Q: The target is the Cupin domain-containing protein from Actinomycetes, and the binder is a small designed protein of 86 residues.

Target sequence: MRGDVVVSPSGDEIVLADVGQVVLHDDALVRVWDVALEPGETHPWHLHHNPYVVLSIAGSAGRMDWLDGSEPRFLSEYRGGAVYRPVSPVHRLTNIGKSFYRNRLVELKDLGEHRTEPLDVGPGARSVEGEPAEPLPDGRVPVLLHDHVGVWTVTGGEVDLSGPHVLAALDSDEVRLHPGGPCVLAGEWFVVELRYPTAF

Starting binder sequence: GYKYIDAHVKVNKDGEVESFEKEKSDEDSSKSQKNKLTLEYDDGIEKTFTFTKDYGELEIYYSGDDDVDDEEILLVIKIIKEYIKL

Everything said here about structure and binding comes from computer prediction; no assay stands behind it. The first mutant carries Glu59Ala and Tyr61Ile, both on the binder's strand 5. How does it do?

A: It ranks about level with the starting design, which stays the working design. Binder Glu59 forms a salt bridge with target Arg73; Ala59 keeps only packing against it. Tyr61 has slight contact with target Pro72 and Arg73, whereas Ile61 packs on target Glu71. Binder Glu57 also gains a salt bridge with target Arg85, which may offset the charge pair lost at 59.

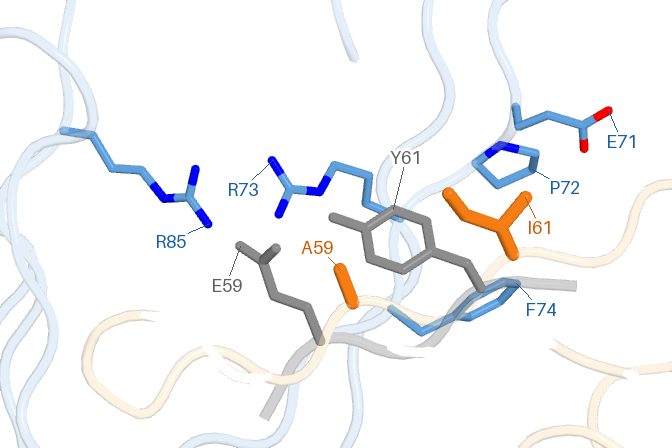
Close-up of Glu59Ala and Tyr61Ile, with the old side chains gray, the new ones orange, and target residues Glu71, Pro72, Arg73, Phe74 and Arg85 blue. Here and below, any dashes link polar atoms that lie close in one sampled model; the description keeps to bonds found in a majority of the models.

Q: Next, four changes go into the starting design: Glu57Arg and Glu59Met on strand 5, Asp70Asn and Lys81Asp on the helix. What happens?

A: Predicted binding is weaker, so none is kept. In the working design, Glu57 and Glu59 both pair with target Arg73, Asp70 pairs with target Arg63, and Lys81 hydrogen-bonds to target Ser76. The mutant has no reliable predicted placement, so its new contacts can't be read. A likely reason is charge: three acids facing arginines disappear together, and one becomes an arginine itself.

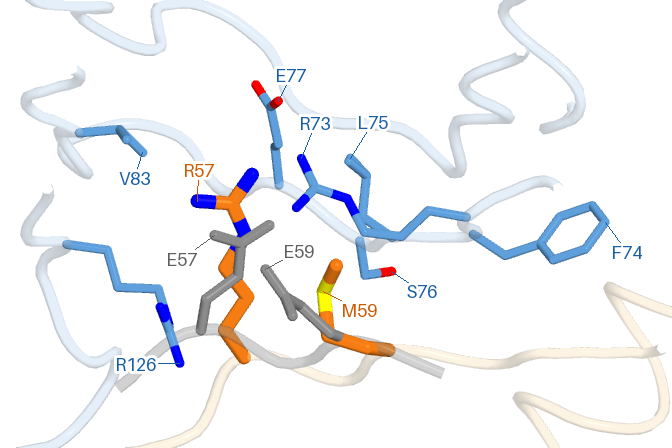
Close-up of Glu57Arg and Glu59Met, with target residues Arg73, Phe74, Leu75, Ser76, Glu77, Val83 and Arg126.

Q: What about Tyr61Phe on strand 5 with Asp70Leu, Glu71Leu and Ile73Val on the helix?

A: This is a poorer predicted binder, and the working design is unchanged. Asp70 has its salt bridge with target Arg63 and also packs on target Ile96. Ile73 packs on target Phe74 and Ile96, while Glu71 and Tyr61 make only light contacts. The model doesn't settle on a pose for the mutant. Leucine can't replace the charge of Asp70, which may contribute, but the four changes aren't separated.

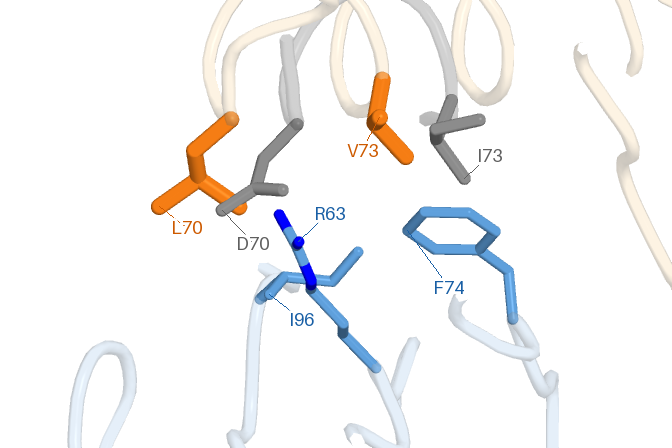
Close-up of Asp70Leu and Ile73Val, with target residues Arg63, Phe74 and Ile96.

Q: Then a run of neighbors: Gly56Asp in the loop, and Glu57Asp, Leu58Met and Glu59Arg on strand 5?

A: Predicted affinity falls, and all four are dropped. Glu57 and Glu59 are the residues that pair with target Arg73; Gly56 and Leu58 touch the target only lightly. The new arrangement is too uncertain to interpret. Arg59 would put a positive charge where an acid meets an arginine, a plausible cost, though Glu57Asp keeps its charge and the result is still poor.

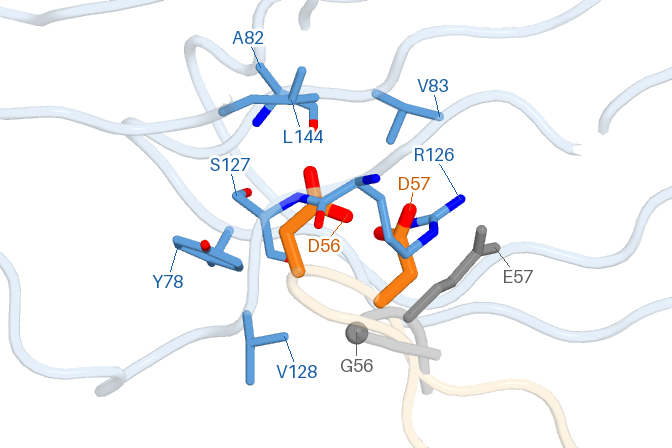
Close-up of Glu57Asp and Gly56Asp, the mutant laid onto the earlier pose, with target residues Tyr78, Ala82, Val83, Arg126, Ser127, Val128 and Leu144.

Q: Now a pair: Glu57Gln on strand 5 and Leu74Arg on the helix. Better or worse?

A: Better: predicted affinity rises, and both changes enter the working design. Glu57 gives up its salt bridge with target Arg73, and Gln57 instead packs on target Glu77, Tyr78 and Val83, with a backbone-to-backbone hydrogen bond to target Ser127. Leu74 packs on target Ile96 and Gly97; the side chain of Arg74 hydrogen-bonds to the backbone of Ile96 and packs on Gly97 and Lys98. One reading is that an uncharged residue sits more easily beside Glu77. Arg74, however, lies close to the like charge of Lys98, and the pair can't be credited separately.

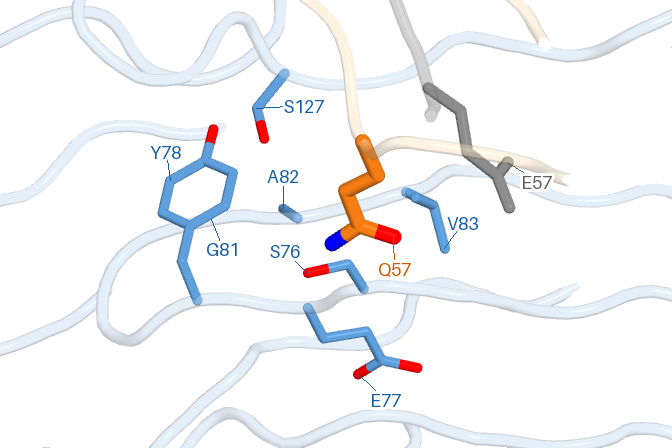
Close-up of Glu57Gln, with target residues Ser76, Glu77, Tyr78, Gly81, Ala82, Val83 and Ser127.

Q: With Gln57 and Arg74 in place, what do Ile60Leu on strand 5 and Tyr62Val in the following loop do?

A: The mutant is far inferior by the score, and neither change is kept. Ile60 holds target Phe74 through a backbone-to-backbone hydrogen bond, and Tyr62 only grazes target Glu71. No dependable pose emerges afterwards. Since leucine has a backbone too, the listed contacts don't explain so large a drop.

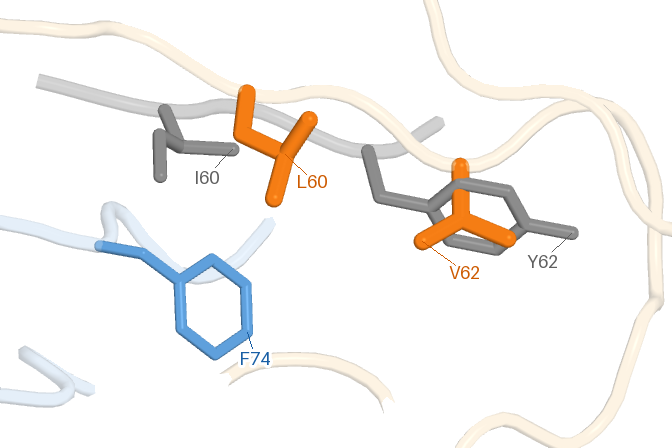
Close-up of Ile60Leu and Tyr62Val, with target residue Phe74.

Q: Four more: Thr52Glu on strand 4, and Arg74Leu, Ile80Val and Lys81Arg on the helix. The third of these returns position 74 to its original residue. Does that matter?

A: The mutant is a far better predicted binder, and all four changes are carried forward. Leu74 packs on target Lys98, removing the like charge that Arg74 holds near it. Arg81 hydrogen-bonds to the backbone of target Ser76 as well as to its side chain, where Lys81 has a single listed bond to that residue. Glu52 gains a light touch on target Arg126, and position 80 has no steady target contact before or after. Elsewhere, Tyr55 now packs on target Ser127, while Glu59 loses Leu75. Relief of the charge clash may help, but the gain belongs to the set.

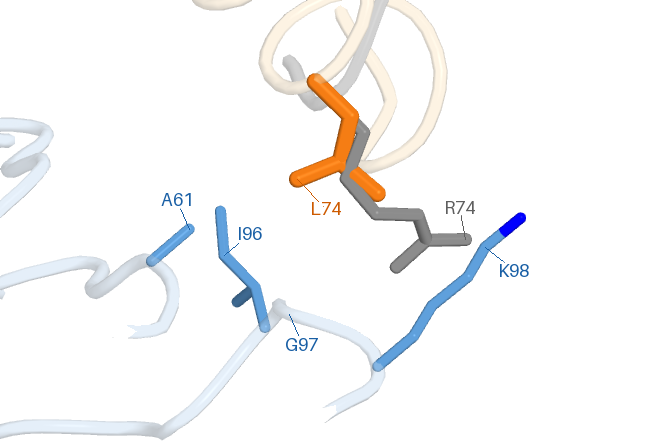
Close-up of Arg74Leu, with target residues Ala61, Ile96, Gly97 and Lys98.

Q: From there, Lys53Arg and Asp54Asn on strand 4, with Gln57Arg and Glu59Lys on strand 5?

A: Predicted binding is much weaker, and the working design stands. In it, Asp54 and Glu59 both form salt bridges with target Arg85, and Gln57 hydrogen-bonds to target Glu77 and Arg85. Lys53 merely brushes target Arg126. The mutant's own contacts are unresolved. It removes two acids and adds two positive residues near target arginines, so repulsion is a reasonable suspect.

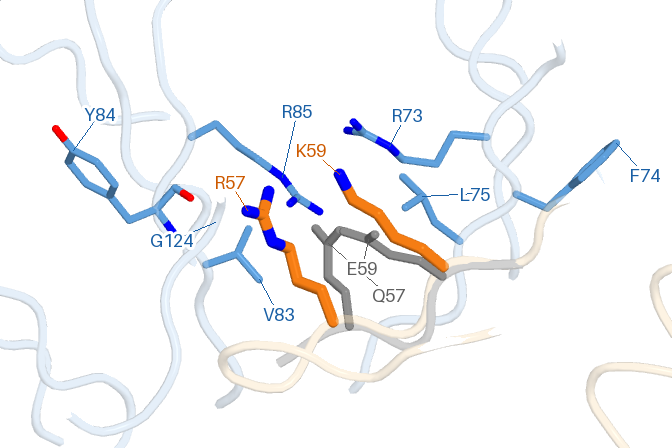
Close-up of Gln57Arg and Glu59Lys, the mutant laid onto the earlier pose, with target residues Arg73, Phe74, Leu75, Val83, Tyr84, Arg85 and Gly124.

Q: And Glu52Leu, Lys53His, Leu58Tyr and Arg81Asn, spread over strand 4, strand 5 and the helix?

A: Predicted affinity falls sharply; nothing is kept. Leu58 packs on target Ser76 and bonds to it backbone to backbone, and Arg81 hydrogen-bonds to the same residue. Glu52 and Lys53 have only slight contact with target Arg126. The prediction gives no trustworthy new pose. Asn81 is shorter than arginine and uncharged, so it may not reach Ser76 as well, but the other changes could matter equally.

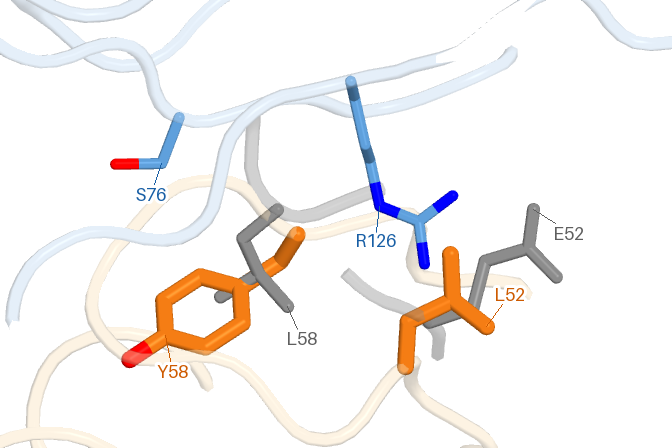
Close-up of Leu58Tyr and Glu52Leu, with target residues Ser76 and Arg126.

Q: Suppose acids go in at two of these places: Gln57Asp and Arg81Glu, along with Glu52Thr and Tyr55Pro in the loop before strand 5?

A: That mutant is a far poorer predicted binder, so the working design doesn't change. Here the new contacts can be read. Asp57 forms salt bridges with target Arg85 and Arg126, but the hydrogen bond from Gln57 to Glu77 is gone. Glu81 bonds to and packs on target Tyr78 instead of holding Ser76. Tyr55 packs on target Arg126, Ser127 and Leu144; Pro55 packs on Ser127, Val128 and Glu129. Thr52 still only grazes Arg126. The binder shifts, and Leu74 loses Lys98. New salt bridges evidently don't guarantee a better prediction.

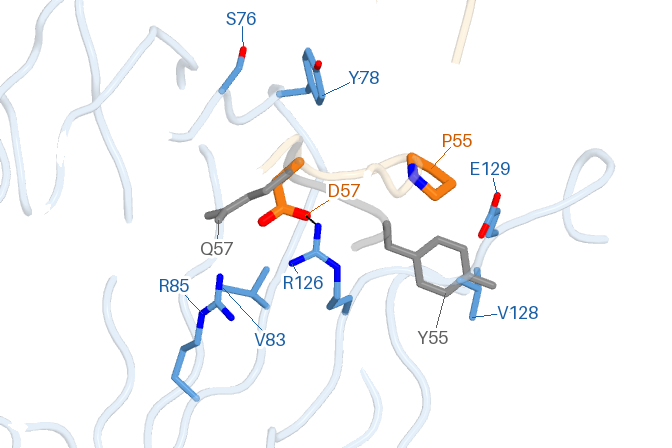
Close-up of Tyr55Pro and Gln57Asp, the old binder laid onto the new pose, with target residues Ser76, Tyr78, Val83, Arg85, Arg126, Val128 and Glu129.

Q: Staying in that loop, how do Tyr55Arg and Gly56Asp fare?

A: The pair is inferior by the score, and neither is adopted. The side chain of Arg55 hydrogen-bonds to the backbones of target Val128 and Pro142, replacing the packing of Tyr55. Asp56 packs on target Tyr78, but the backbone-to-backbone bond between Gly56 and target Ala82 is lost. Binder Asp54 now packs on target Glu129, Glu59 trades Arg73 for Leu75, and Leu74 loses Lys98. Bringing Asp54 against another acid may be part of the cost.

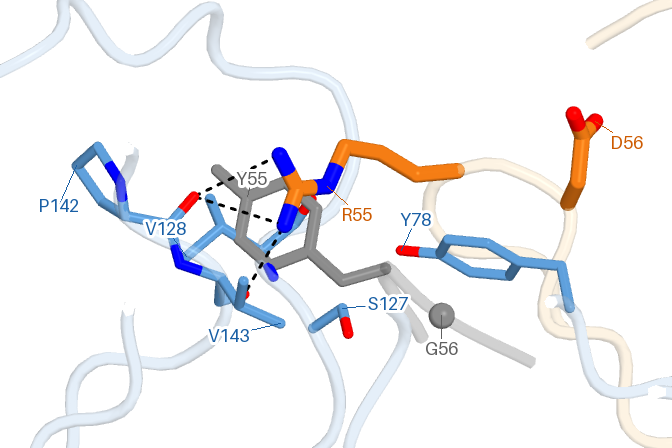
Close-up of Tyr55Arg and Gly56Asp, the old binder laid onto the new pose, with target residues Tyr78, Ser127, Val128, Pro142 and Val143.

Q: What of smaller loop residues, Tyr55Ser and Gly56Ser, joined by Ile73Asp and Ile77Met on the helix?

A: Predicted binding is far weaker, and all four are left out. Tyr55 packs on target Arg126, Ser127 and Leu144, Gly56 bonds to Ala82 through its backbone, Ile73 packs on target Phe74 and Ile96, and Ile77 packs on Ser76. What replaces these contacts is unclear. A charged aspartate is probably a bad match for greasy Phe74 and Ile96, though it isn't tested alone.

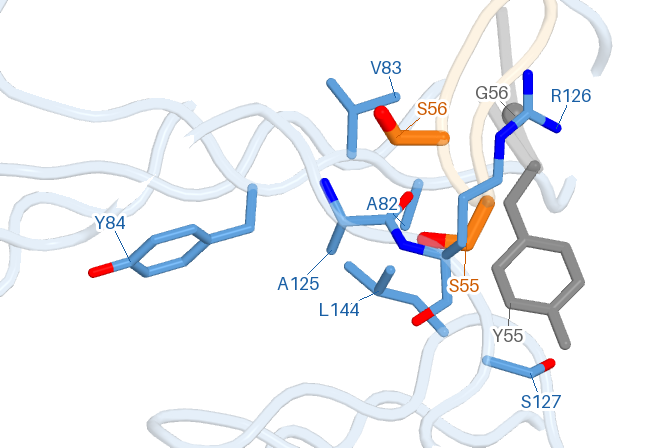
Close-up of Tyr55Ser and Gly56Ser, the mutant laid onto the earlier pose, with target residues Ala82, Val83, Tyr84, Ala125, Arg126, Ser127 and Leu144.

Q: Next come Tyr55Pro again, Gln57Asn and Tyr61Ser on strand 5, and Glu72Asp on the helix?

A: Predicted affinity drops by a wide margin, and the working design remains. Asn57 makes plenty of contacts: hydrogen bonds to target Ala82 and Ser127, and packing on Val83 and Arg126. Yet it loses the Glu77 and Arg85 bonds of Gln57. Pro55 packs only on target Val128, and Ser61 just grazes Pro72, where Tyr61 packs on and bonds to Arg73. Glu59 gains a salt bridge with Arg73 and packing on Leu75, while position 72 has no steady contact either way. The smaller residues at 55 and 61 may simply cover less of the target.

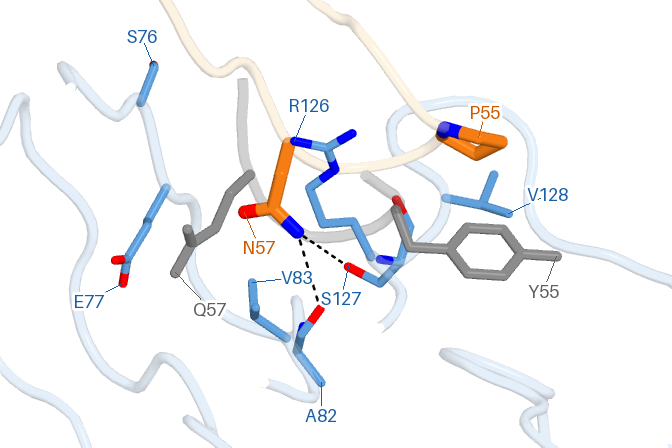
Close-up of Gln57Asn and Tyr55Pro, with target residues Ser76, Glu77, Ala82, Val83, Arg126, Ser127 and Val128.

Q: A gentler-looking pair: Glu59Gln on strand 5 and Leu74Tyr on the helix?

A: It is far inferior by the score, and both are discarded. Glu59 packs on target Arg73 and forms a salt bridge with Arg85; Leu74 packs on target Lys98. The new pose is not resolved. Glutamine is close to glutamate in size but has no charge, so losing the salt bridge may hurt; the bulkier Tyr74 could be just as responsible.

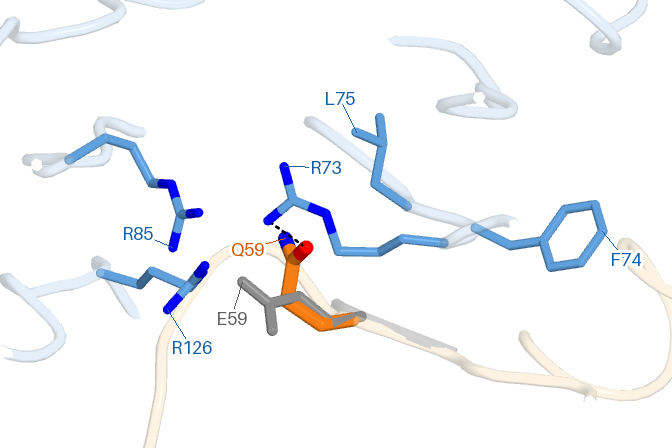
Close-up of Glu59Gln, with target residues Arg73, Phe74, Leu75, Arg85 and Arg126.

Q: And more hydrophobic choices: Gln57Leu, Ile73Phe and Ile77Leu, with Lys53Glu on strand 4?

A: The result is a far poorer predicted binder, and no change is retained. Gln57 hydrogen-bonds to target Glu77 and Arg85, which leucine's side chain can't do. Ile73 packs on target Phe74 and Ile96, Ile77 on Ser76, and Lys53 only skims Arg126. The model leaves the mutant's contacts undefined. Losing a polar side chain between two charged residues is one likely contributor.

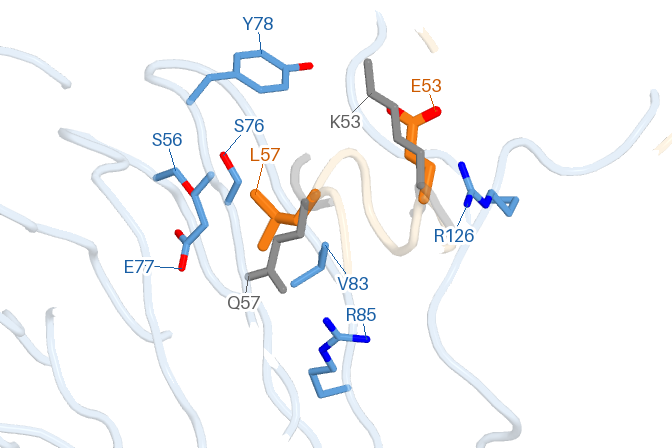
Close-up of Gln57Leu and Lys53Glu, the mutant laid onto the earlier pose, with target residues Ser56, Ser76, Glu77, Tyr78, Val83, Arg85 and Arg126.

Q: On the helix alone, Asp70Glu keeps the charge and Leu74Lys adds one. What follows?

A: Predicted binding weakens greatly, and the working design holds. The binder takes up a different pose: Glu70 packs on target Ser60 and Ala61, without the salt bridge Asp70 makes with Arg63, and Lys74 barely reaches Ser76 where Leu74 packs on Lys98. Placing a lysine near Lys98 could push the two apart, but the longer acid at 70 may also be at fault.

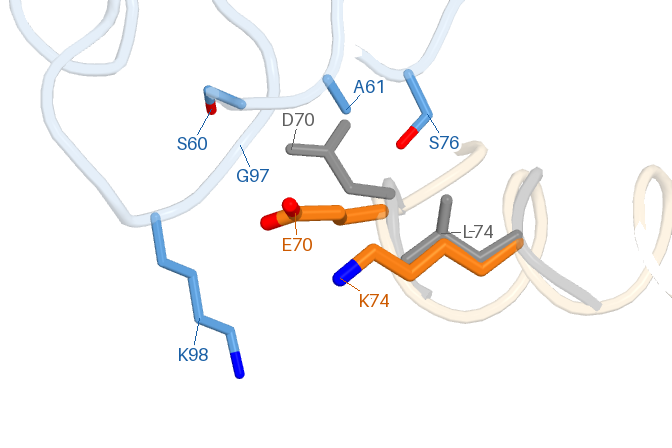
Close-up of Asp70Glu and Leu74Lys, the old binder laid onto the new pose, with target residues Ser60, Ala61, Ser76, Gly97 and Lys98.

Q: And Glu59Asn with Ile60Ser, side by side on strand 5?

A: Predicted affinity falls far below that of the working design, so neither is accepted. Glu59 provides the salt bridge with target Arg85 and packing on Arg73; Ile60 bonds to Phe74 backbone to backbone. No firm pose replaces them. Asparagine lacks the charge to pair with Arg85, a probable part of the loss.

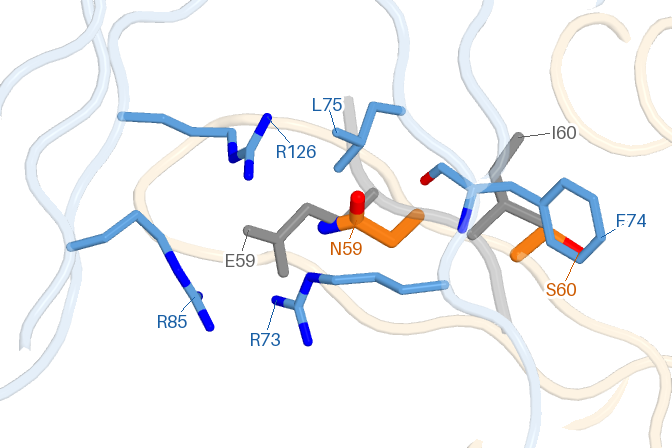
Close-up of Glu59Asn and Ile60Ser, with target residues Arg73, Phe74, Leu75, Arg85 and Arg126.

Q: Which design is the overall best, then?

A: The one carrying Thr52Glu, Glu57Gln, Ile80Val and Lys81Arg, with leucine back at 74. It is a far better predicted binder than the start.

Final binder sequence: GYKYIDAHVKVNKDGEVESFEKEKSDEDSSKSQKNKLTLEYDDGIEKTFTFEKDYGQLEIYYSGDDDVDDEEILLVIKIVREYIKL

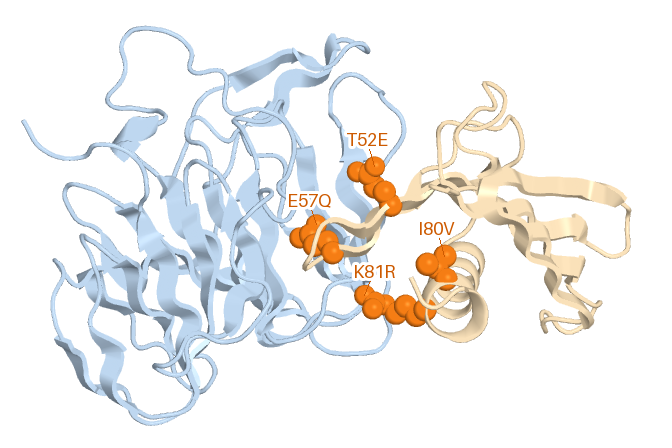
The whole final complex, target pale blue and binder pale orange, with the side chains that differ from the start as orange spheres.

Q: What does this target want from a binder?

A: The predictions favor acids facing its arginines: Asp54 and Glu59 toward Arg85, and Asp70 toward Arg63. At 59, alanine costs little in the starting design, but methionine, arginine, lysine, glutamine and asparagine all appear in poorer mutants. Asp70 does no better as asparagine, leucine or glutamate.

Position 57 favors a neutral, polar glutamine between Glu77 and Arg85; arginine, aspartate, asparagine and leucine all sit in losing sets. Position 81 favors arginine reaching Ser76, and aspartate, asparagine and glutamate fare worse. On the helix, Ile73 and Ile77 supply hydrophobic packing, and even similar residues bring no gain. Leu74 suits the place beside Lys98; arginine there belongs to one improved pair, but the later set that restores leucine scores far higher.

In the loop, Tyr55 offers broad packing and Gly56 a backbone bond to Ala82, and no substitute tried at either helps. Along strand 5, Leu58 and Ile60 are best left alone, since their backbones bond to Ser76 and Phe74.

What to avoid is positive charge near the arginines or Lys98, and trading an established contact for a new salt bridge on the assumption that it must pay. Every mutant combines at least two changes, so these are preferences of position and context, not proven effects of single residues.